Client: The target is a putative beta-lactamase-inhibitor-like, PepSY-like domain-containing protein from Bacteroidota. Its sequence: MKKLATMLFLFVGMTINAQESVVTQNELPQEAQSFIKKHFSQYTLDYIILDKEYFSSDDYTVRFSEGLKIEFNEKGEWTEIDGNYTEIPTEFISKNITSYVKAKFANTRIVKIEKGFFGTQEVKLSNGLELEFDSKGNFKRVDD

The starting design is a 64-residue minibinder: MTPRRREKLRRQSRLLYRYLRGNGLRGISFEEMFPIIEELAEKLKNPKAVMAAAMKKLRKYWPQ

What is the site like?

Consultant: It is a largely acidic surface of strands, bordered by aromatic side chains. The binder's first helix lies across it, offering arginines and a lysine to the acids and leucines to target Phe117. Every structure and outcome here is computed rather than measured, each effect coming from a comparison of predicted interfaces. Each mutant is built on, and judged against, the best design so far, the incumbent.

Client: Is predicted binding preserved, improved, or reduced following R5M and R11M in the first helix?

Consultant: Reduced. Binder Arg5 forms salt bridges with target Asp51 and Glu53, and binder Arg11 with target Glu71, Glu80 and Glu114. Methionine is long but uncharged, and the mutant cannot be placed reliably. Lost charge pairing is the likely cause, at either position or both.

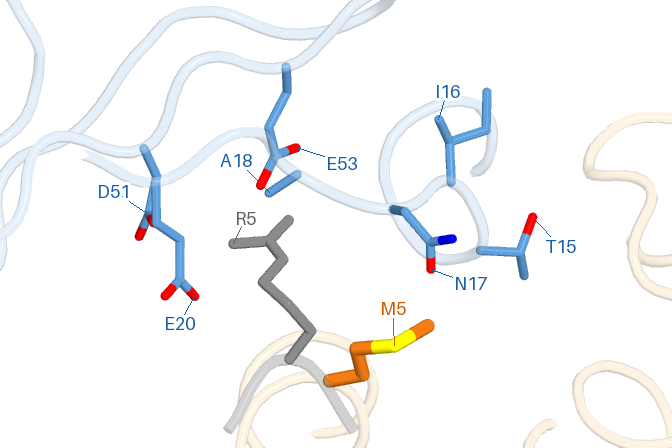
R5M near target Glu20, Asp51 and Glu53, with the old side chain gray, the new one orange and target residues blue. These views use one predicted model apiece and draw its polar contacts as dashes; only those that persist from model to model count as bonds in the text.

Client: Is modelled binding enhanced by T2S in the opening loop, with R4M and Q12R in the first helix?

Consultant: Yes, greatly, and this becomes the incumbent. Binder Gln12 only grazes target Phe117, whereas Arg12 pairs with target Glu114 and hydrogen-bonds to the Lys115 backbone. Binder Ser2 keeps the hydrogen bond to target Glu20. Binder Met4 gives up arginine's salt bridges but still rests against target Glu20 and Ile49. The new arginine plausibly helps, though the changes arrive together.

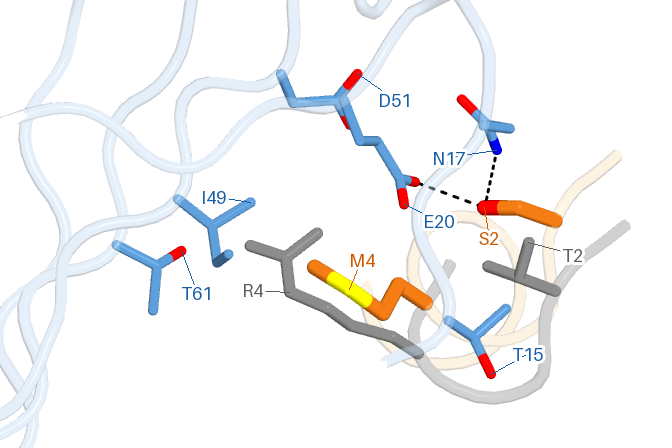
R4M and T2S beside target Glu20, Ile49, Asp51 and Thr61.

Client: True or false: relative to the incumbent, M4R with R18K would favor predicted binding.

Consultant: False; it is expected to disfavor it. Binder Arg4 regains salt bridges to target Glu20 and Asp51, and binder Lys18, further along the helix, keeps those to target Glu122 and Glu130. But the binder shifts, and its Arg12 leaves target Glu114 and Lys115 for Asp59. That rearrangement may outweigh the restored pairing.

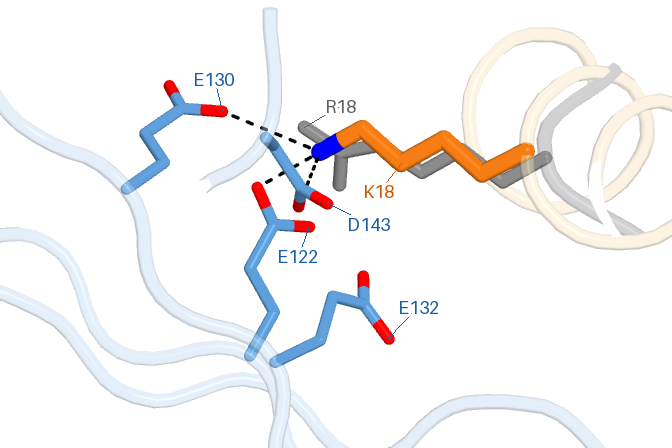
R18K near target Glu122, Glu130 and Asp143, with the old binder overlaid on the new pose.

Client: Choose one label for the predicted effect of R12D: beneficial, detrimental, or neutral.

Consultant: Detrimental, severely. Binder Arg12 engages target Glu114 and the Lys115 backbone; with aspartate, no dependable arrangement emerges. This lone change shows that the position matters, probably because a short acid cannot make those bonds and repels the glutamate.

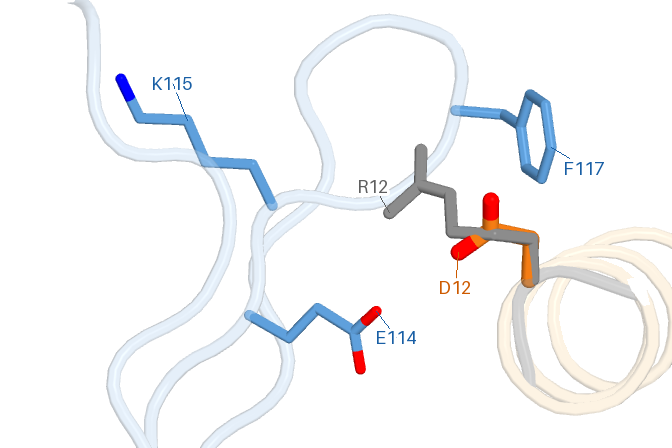
R12D overlaid on the earlier pose, beside target Glu114, Lys115 and Phe117.

Client: Do R5K, K45L and N46F together preserve, improve, or reduce computed binding?

Consultant: They reduce it sharply. Binder Arg5 pairs with target Asp51, hydrogen-bonds to the Lys52 backbone and lies against Tyr54. In the binder's loop before the third helix, Lys45 bonds through its backbone to target Ser56, which binder Asn46 just brushes. The mutant's placement is uncertain. Lysine may lack arginine's hydrogen-bonding geometry, or the greasier loop may be responsible.

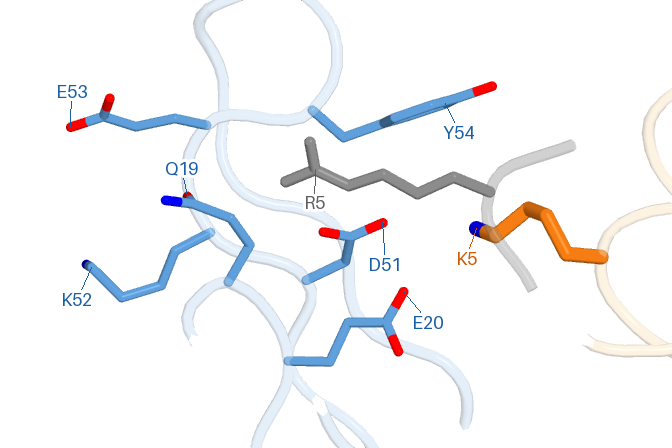
R5K overlaid on the earlier pose, near target Asp51, Lys52 and Tyr54.

Client: Is predicted binding enhanced by the S2K, M4H, A41M mutant?

Consultant: No, diminished. Binder Lys2 loses serine's hydrogen bond to target Glu20, although binder His4 adds one to target Asp51. Position 41, in the binder's second helix, trades target Phe55 for Thr15 and Ile16. Binder Arg12 also loses its salt bridge to target Glu114, so the new contacts may be poor replacements for the old.

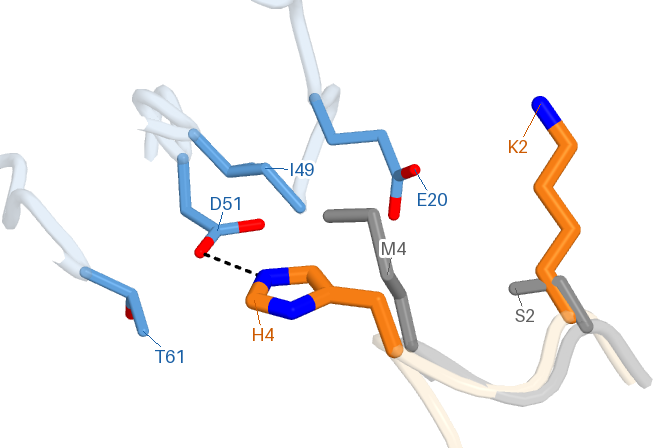
M4H and S2K near target Glu20, Ile49 and Asp51, with the old binder overlaid on the new pose.

Client: True or false: the loop change K45G would favor modelled binding.

Consultant: False; the prediction worsens. Binder Lys45's backbone hydrogen bonds to target Ser56 disappear, and glycine only skims target Thr15. Glycine has the same backbone groups, so its flexibility may be letting the loop drift.

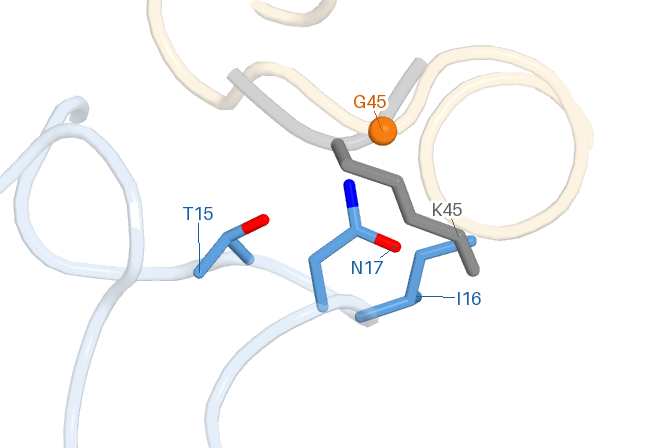
K45G near target Thr15, Ile16 and Asn17, with the old binder overlaid on the new pose.

Client: Is R5K with G22S predicted to be beneficial, detrimental, or neutral?

Consultant: Strongly detrimental. Binder Gly22, late in the first helix, hardly meets target Arg141, while binder Arg5 is closely engaged with target Asp51, Lys52 and Tyr54. Again a mutant containing R5K finds no convincing placement. That suggests positive charge alone is insufficient there, though R5K is not isolated.

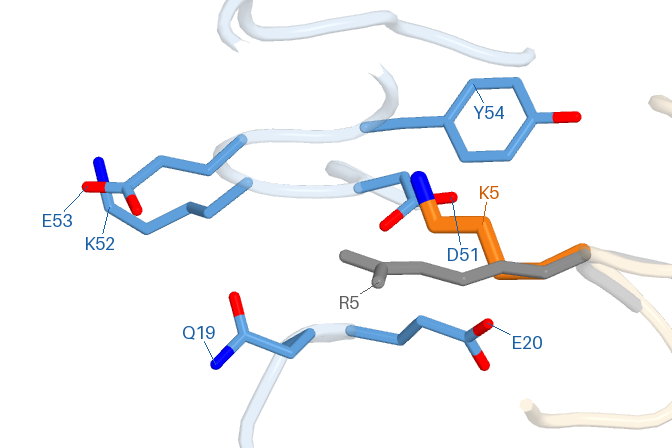
R5K set on the earlier pose, among target Gln19, Asp51, Lys52 and Tyr54.

Client: Is expected binding preserved, improved, or reduced following P47S, at the start of the third helix?

Consultant: Improved, making this the incumbent. Both proline and serine sit against target Phe55, so the contacts do not explain the gain.

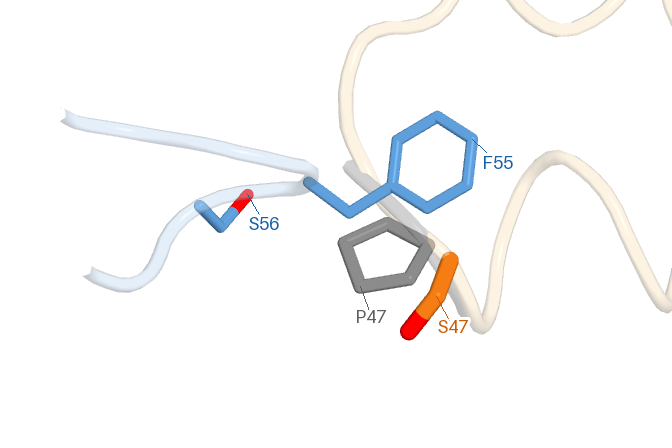
P47S beside target Phe55 and Ser56.

Client: Do K8R, R11H and R18K, all in the first helix, enhance predicted binding?

Consultant: No, they greatly diminish it. Binder Lys8 pairs with target Asp59, binder Arg11 with target Glu71, Glu80 and Glu114, and binder Arg18 with target Glu122 and Glu130. The mutant has no trustworthy docking. Histidine, shorter and mostly neutral, seems ill suited to a glutamate cluster, but the charge-preserving changes could also hurt.

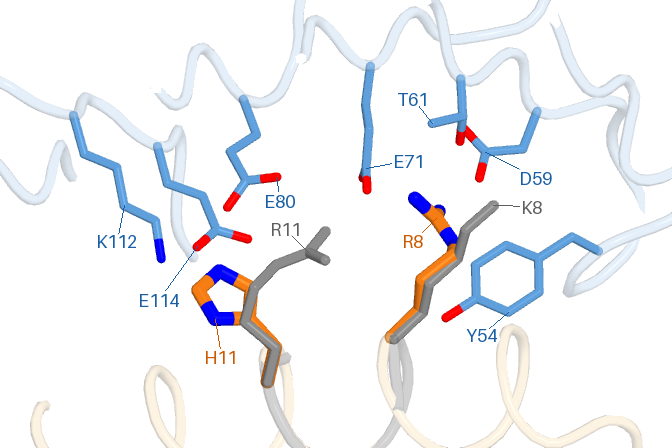
K8R and R11H overlaid on the earlier pose, near target Asp59, Glu71, Glu80 and Glu114.

Client: True or false: R5F, R18E and M51L would favor computed binding.

Consultant: False; they are predicted to disfavor it heavily. Phenylalanine cannot replace binder Arg5's salt bridge to target Asp51, and binder Glu18 would face target Glu122 and Glu130 with like charge. Leucine may also disturb the contact between Met51, in the binder's third helix, and target Phe117. Without a reliable complex, these remain inferences.

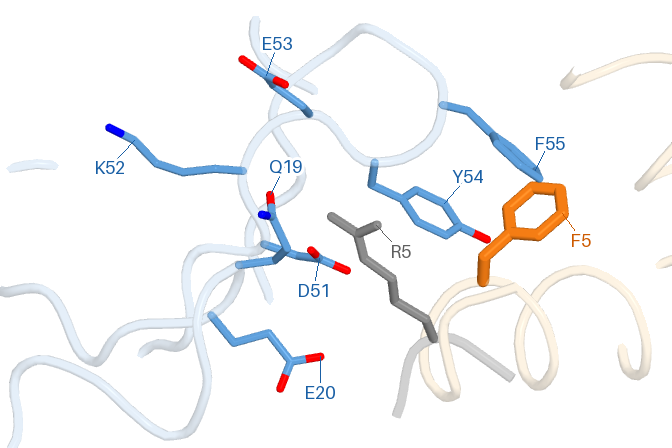
R5F overlaid on the earlier pose, near target Asp51, Tyr54 and Phe55.

Client: Choose one label for M51Y in the predictions: beneficial, detrimental, or neutral.

Consultant: Detrimental, by a wide margin. Binder Met51 rests on target Phe117, but the tyrosine instead meets target Phe9, Leu10, Gly13 and Phe55. The binder moves, and its Ser2 and Met4 lose contacts with target Glu20. Here the larger ring seems to encourage a poorer arrangement.

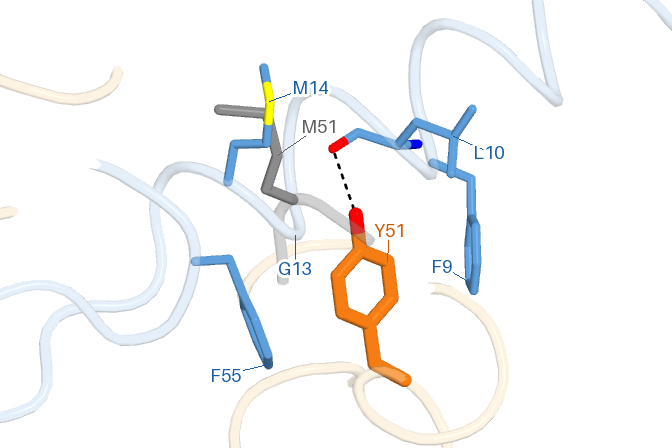
M51Y near target Phe9, Leu10, Gly13 and Phe55, with the old binder overlaid on the new pose.

Client: Is modelled binding preserved, improved, or reduced following the loop changes S2Q and N46H?

Consultant: Greatly reduced. Binder Ser2 hydrogen-bonds to target Glu20, and in this incumbent binder Asn46 does so to target Ser56. The replacements are polar but larger, and may not fit those bonds. The mutant's position is too uncertain to say more.

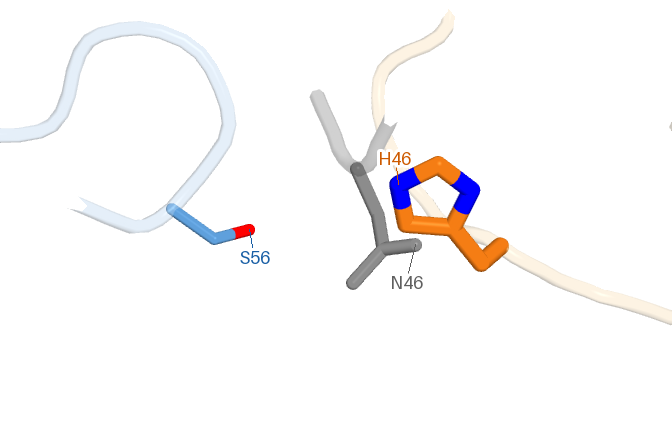
N46H overlaid on the earlier pose, beside target Ser56.

Client: Is predicted binding enhanced by the R5N, R11H, R12Q mutant?

Consultant: No, much diminished. These binder arginines pair with target Asp51, Glu71, Glu80 and Glu114, and without them no clear complex forms in the prediction. Neutral hydrogen-bonding groups apparently cannot stand in for them collectively on so acidic a surface.

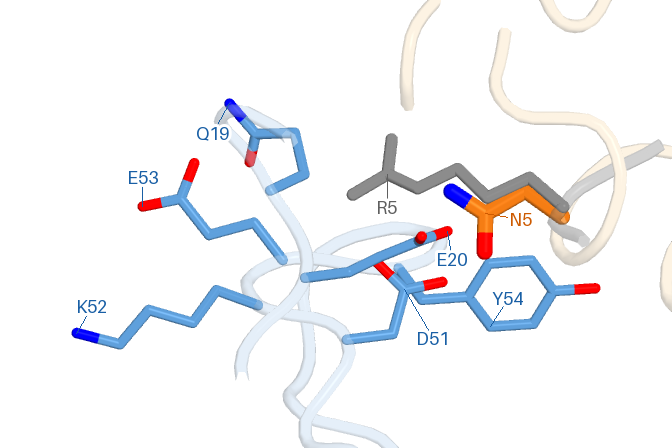
R5N overlaid on the earlier pose, near target Asp51, Lys52 and Tyr54.

Client: True or false: M51Y with K56E, both in the third helix, would favor predicted binding.

Consultant: True, and both join the incumbent. Binder Tyr51 now lies on target Phe117, as methionine does, and binder Met55 gains contact with target Phe118. Since M51Y alone fares badly on the same incumbent, K56E makes the difference in that pairing. Neither residue at binder position 56 steadily touches the target, so the effect is presumably indirect, perhaps through charge interactions within the binder.

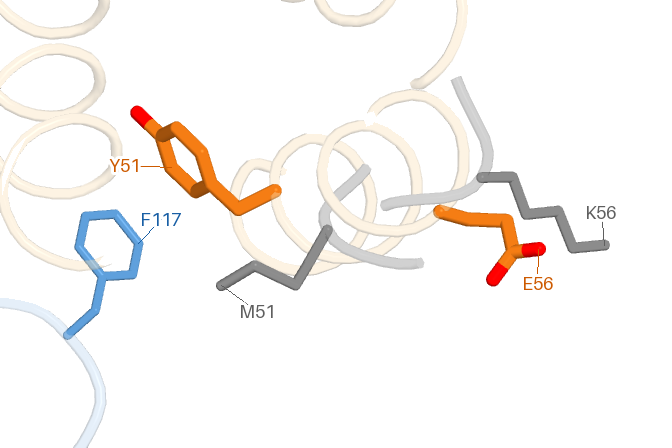
M51Y and K56E, shown with target Phe117.

Client: Which label fits the computed effect of K8R with Y19M: beneficial, detrimental, or neutral?

Consultant: Detrimental, and very much so. Binder Lys8 pairs with target Asp59 and Glu71, while Tyr19, further along the same helix, covers target Phe118 and Thr120. The mutant lacks a credible placement. Arginine's broader tip may fit poorly, or the aromatic ring may be missed.

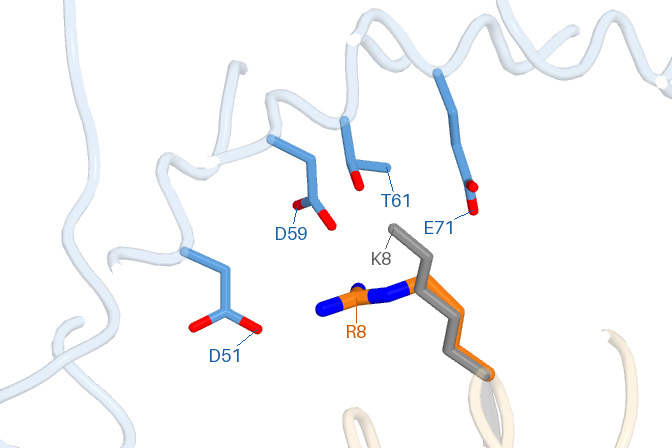
K8R overlaid on the earlier pose, near target Asp59, Thr61 and Glu71.

Client: Is predicted binding preserved, improved, or reduced following R18N, P35S and W62F?

Consultant: Improved, and all are carried forward. Binder Arg18's salt bridges to target Glu122, Glu130 and Asp144 give way to an asparagine hydrogen bond with target Glu122, while contact with Asp143 remains. Binder positions 35, in the second helix, and 62, in the closing loop, make no lasting target contact. Charge at binder position 18 thus looks dispensable, but the contacts do not reveal which change helps.

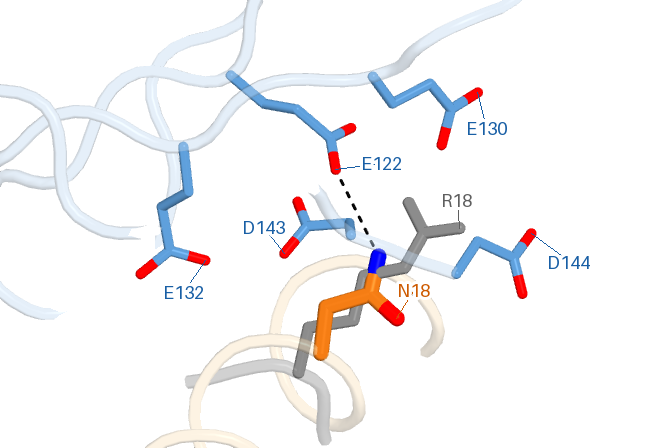
R18N among target Glu122, Glu130, Asp143 and Asp144.

Client: Is modelled binding enhanced by N23Y, toward the end of the first helix?

Consultant: No, greatly diminished. Either side chain scarcely reaches target Arg141, so nothing local explains it. Elsewhere, binder Met1 loses target Tyr54, and binder Arg5 and Lys8 lose target Phe55, which may reflect an indirect disturbance.

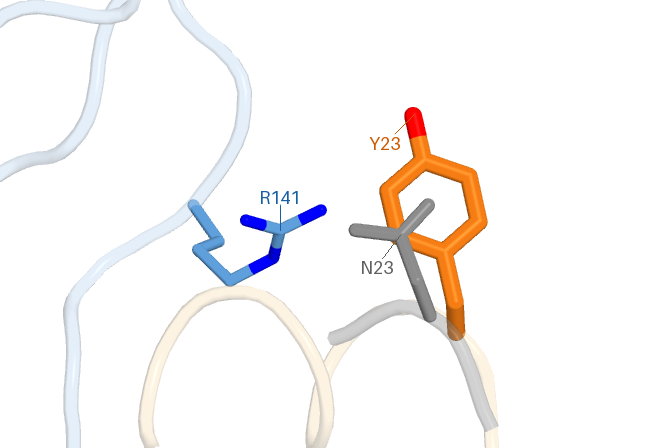
N23Y beside target Arg141.

Client: Which design is best overall?

Consultant: The one carrying T2S, R4M, Q12R, R18N, P35S, P47S, M51Y, K56E and W62F. It is predicted to bind far better than the start, with a confidently modelled interface. Its sequence: MSPMRREKLRRRSRLLYNYLRGNGLRGISFEEMFSIIEELAEKLKNSKAVYAAAMEKLRKYFPQ

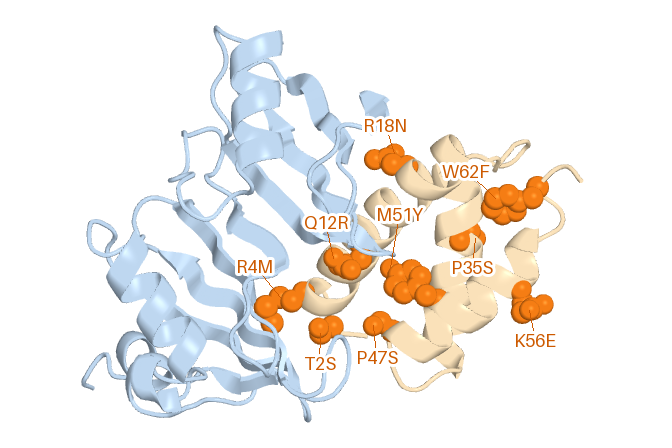
The final complex, with the target pale blue, the binder pale orange and side chains that differ from the start as orange spheres.

Client: What does this target want from a binder?

Consultant: The predictions favor a first helix with long, positive side chains in particular places: binder Arg5 at target Glu20 and Asp51, binder Lys8 at target Asp59 and Glu71, binder Arg11 at target Glu71, Glu80 and Glu114, and binder Arg12 at target Glu114 and the Lys115 backbone. Of these, only position 12 is tested alone. Charge is not needed everywhere, since methionine serves at binder position 4 and asparagine at 18.

They also favor hydrophobic cover for target Phe117 and Phe118, from binder Leu15, Leu16, Tyr19 and Tyr51, the last together with binder Glu56. Small polar residues suit the edges: binder Ser2 at target Glu20, and binder Asn46 and Ser47 along the target's Tyr54 and Phe55 loop.

In the binder, they argue against an acid at 12, glycine at 45, tyrosine at 23, and tyrosine at 51 without K56E. Less certainly, because those changes come in groups, they discourage replacing Arg5, Lys8 or Arg11, even with another basic residue, or enlarging the side chains at 2 and 46.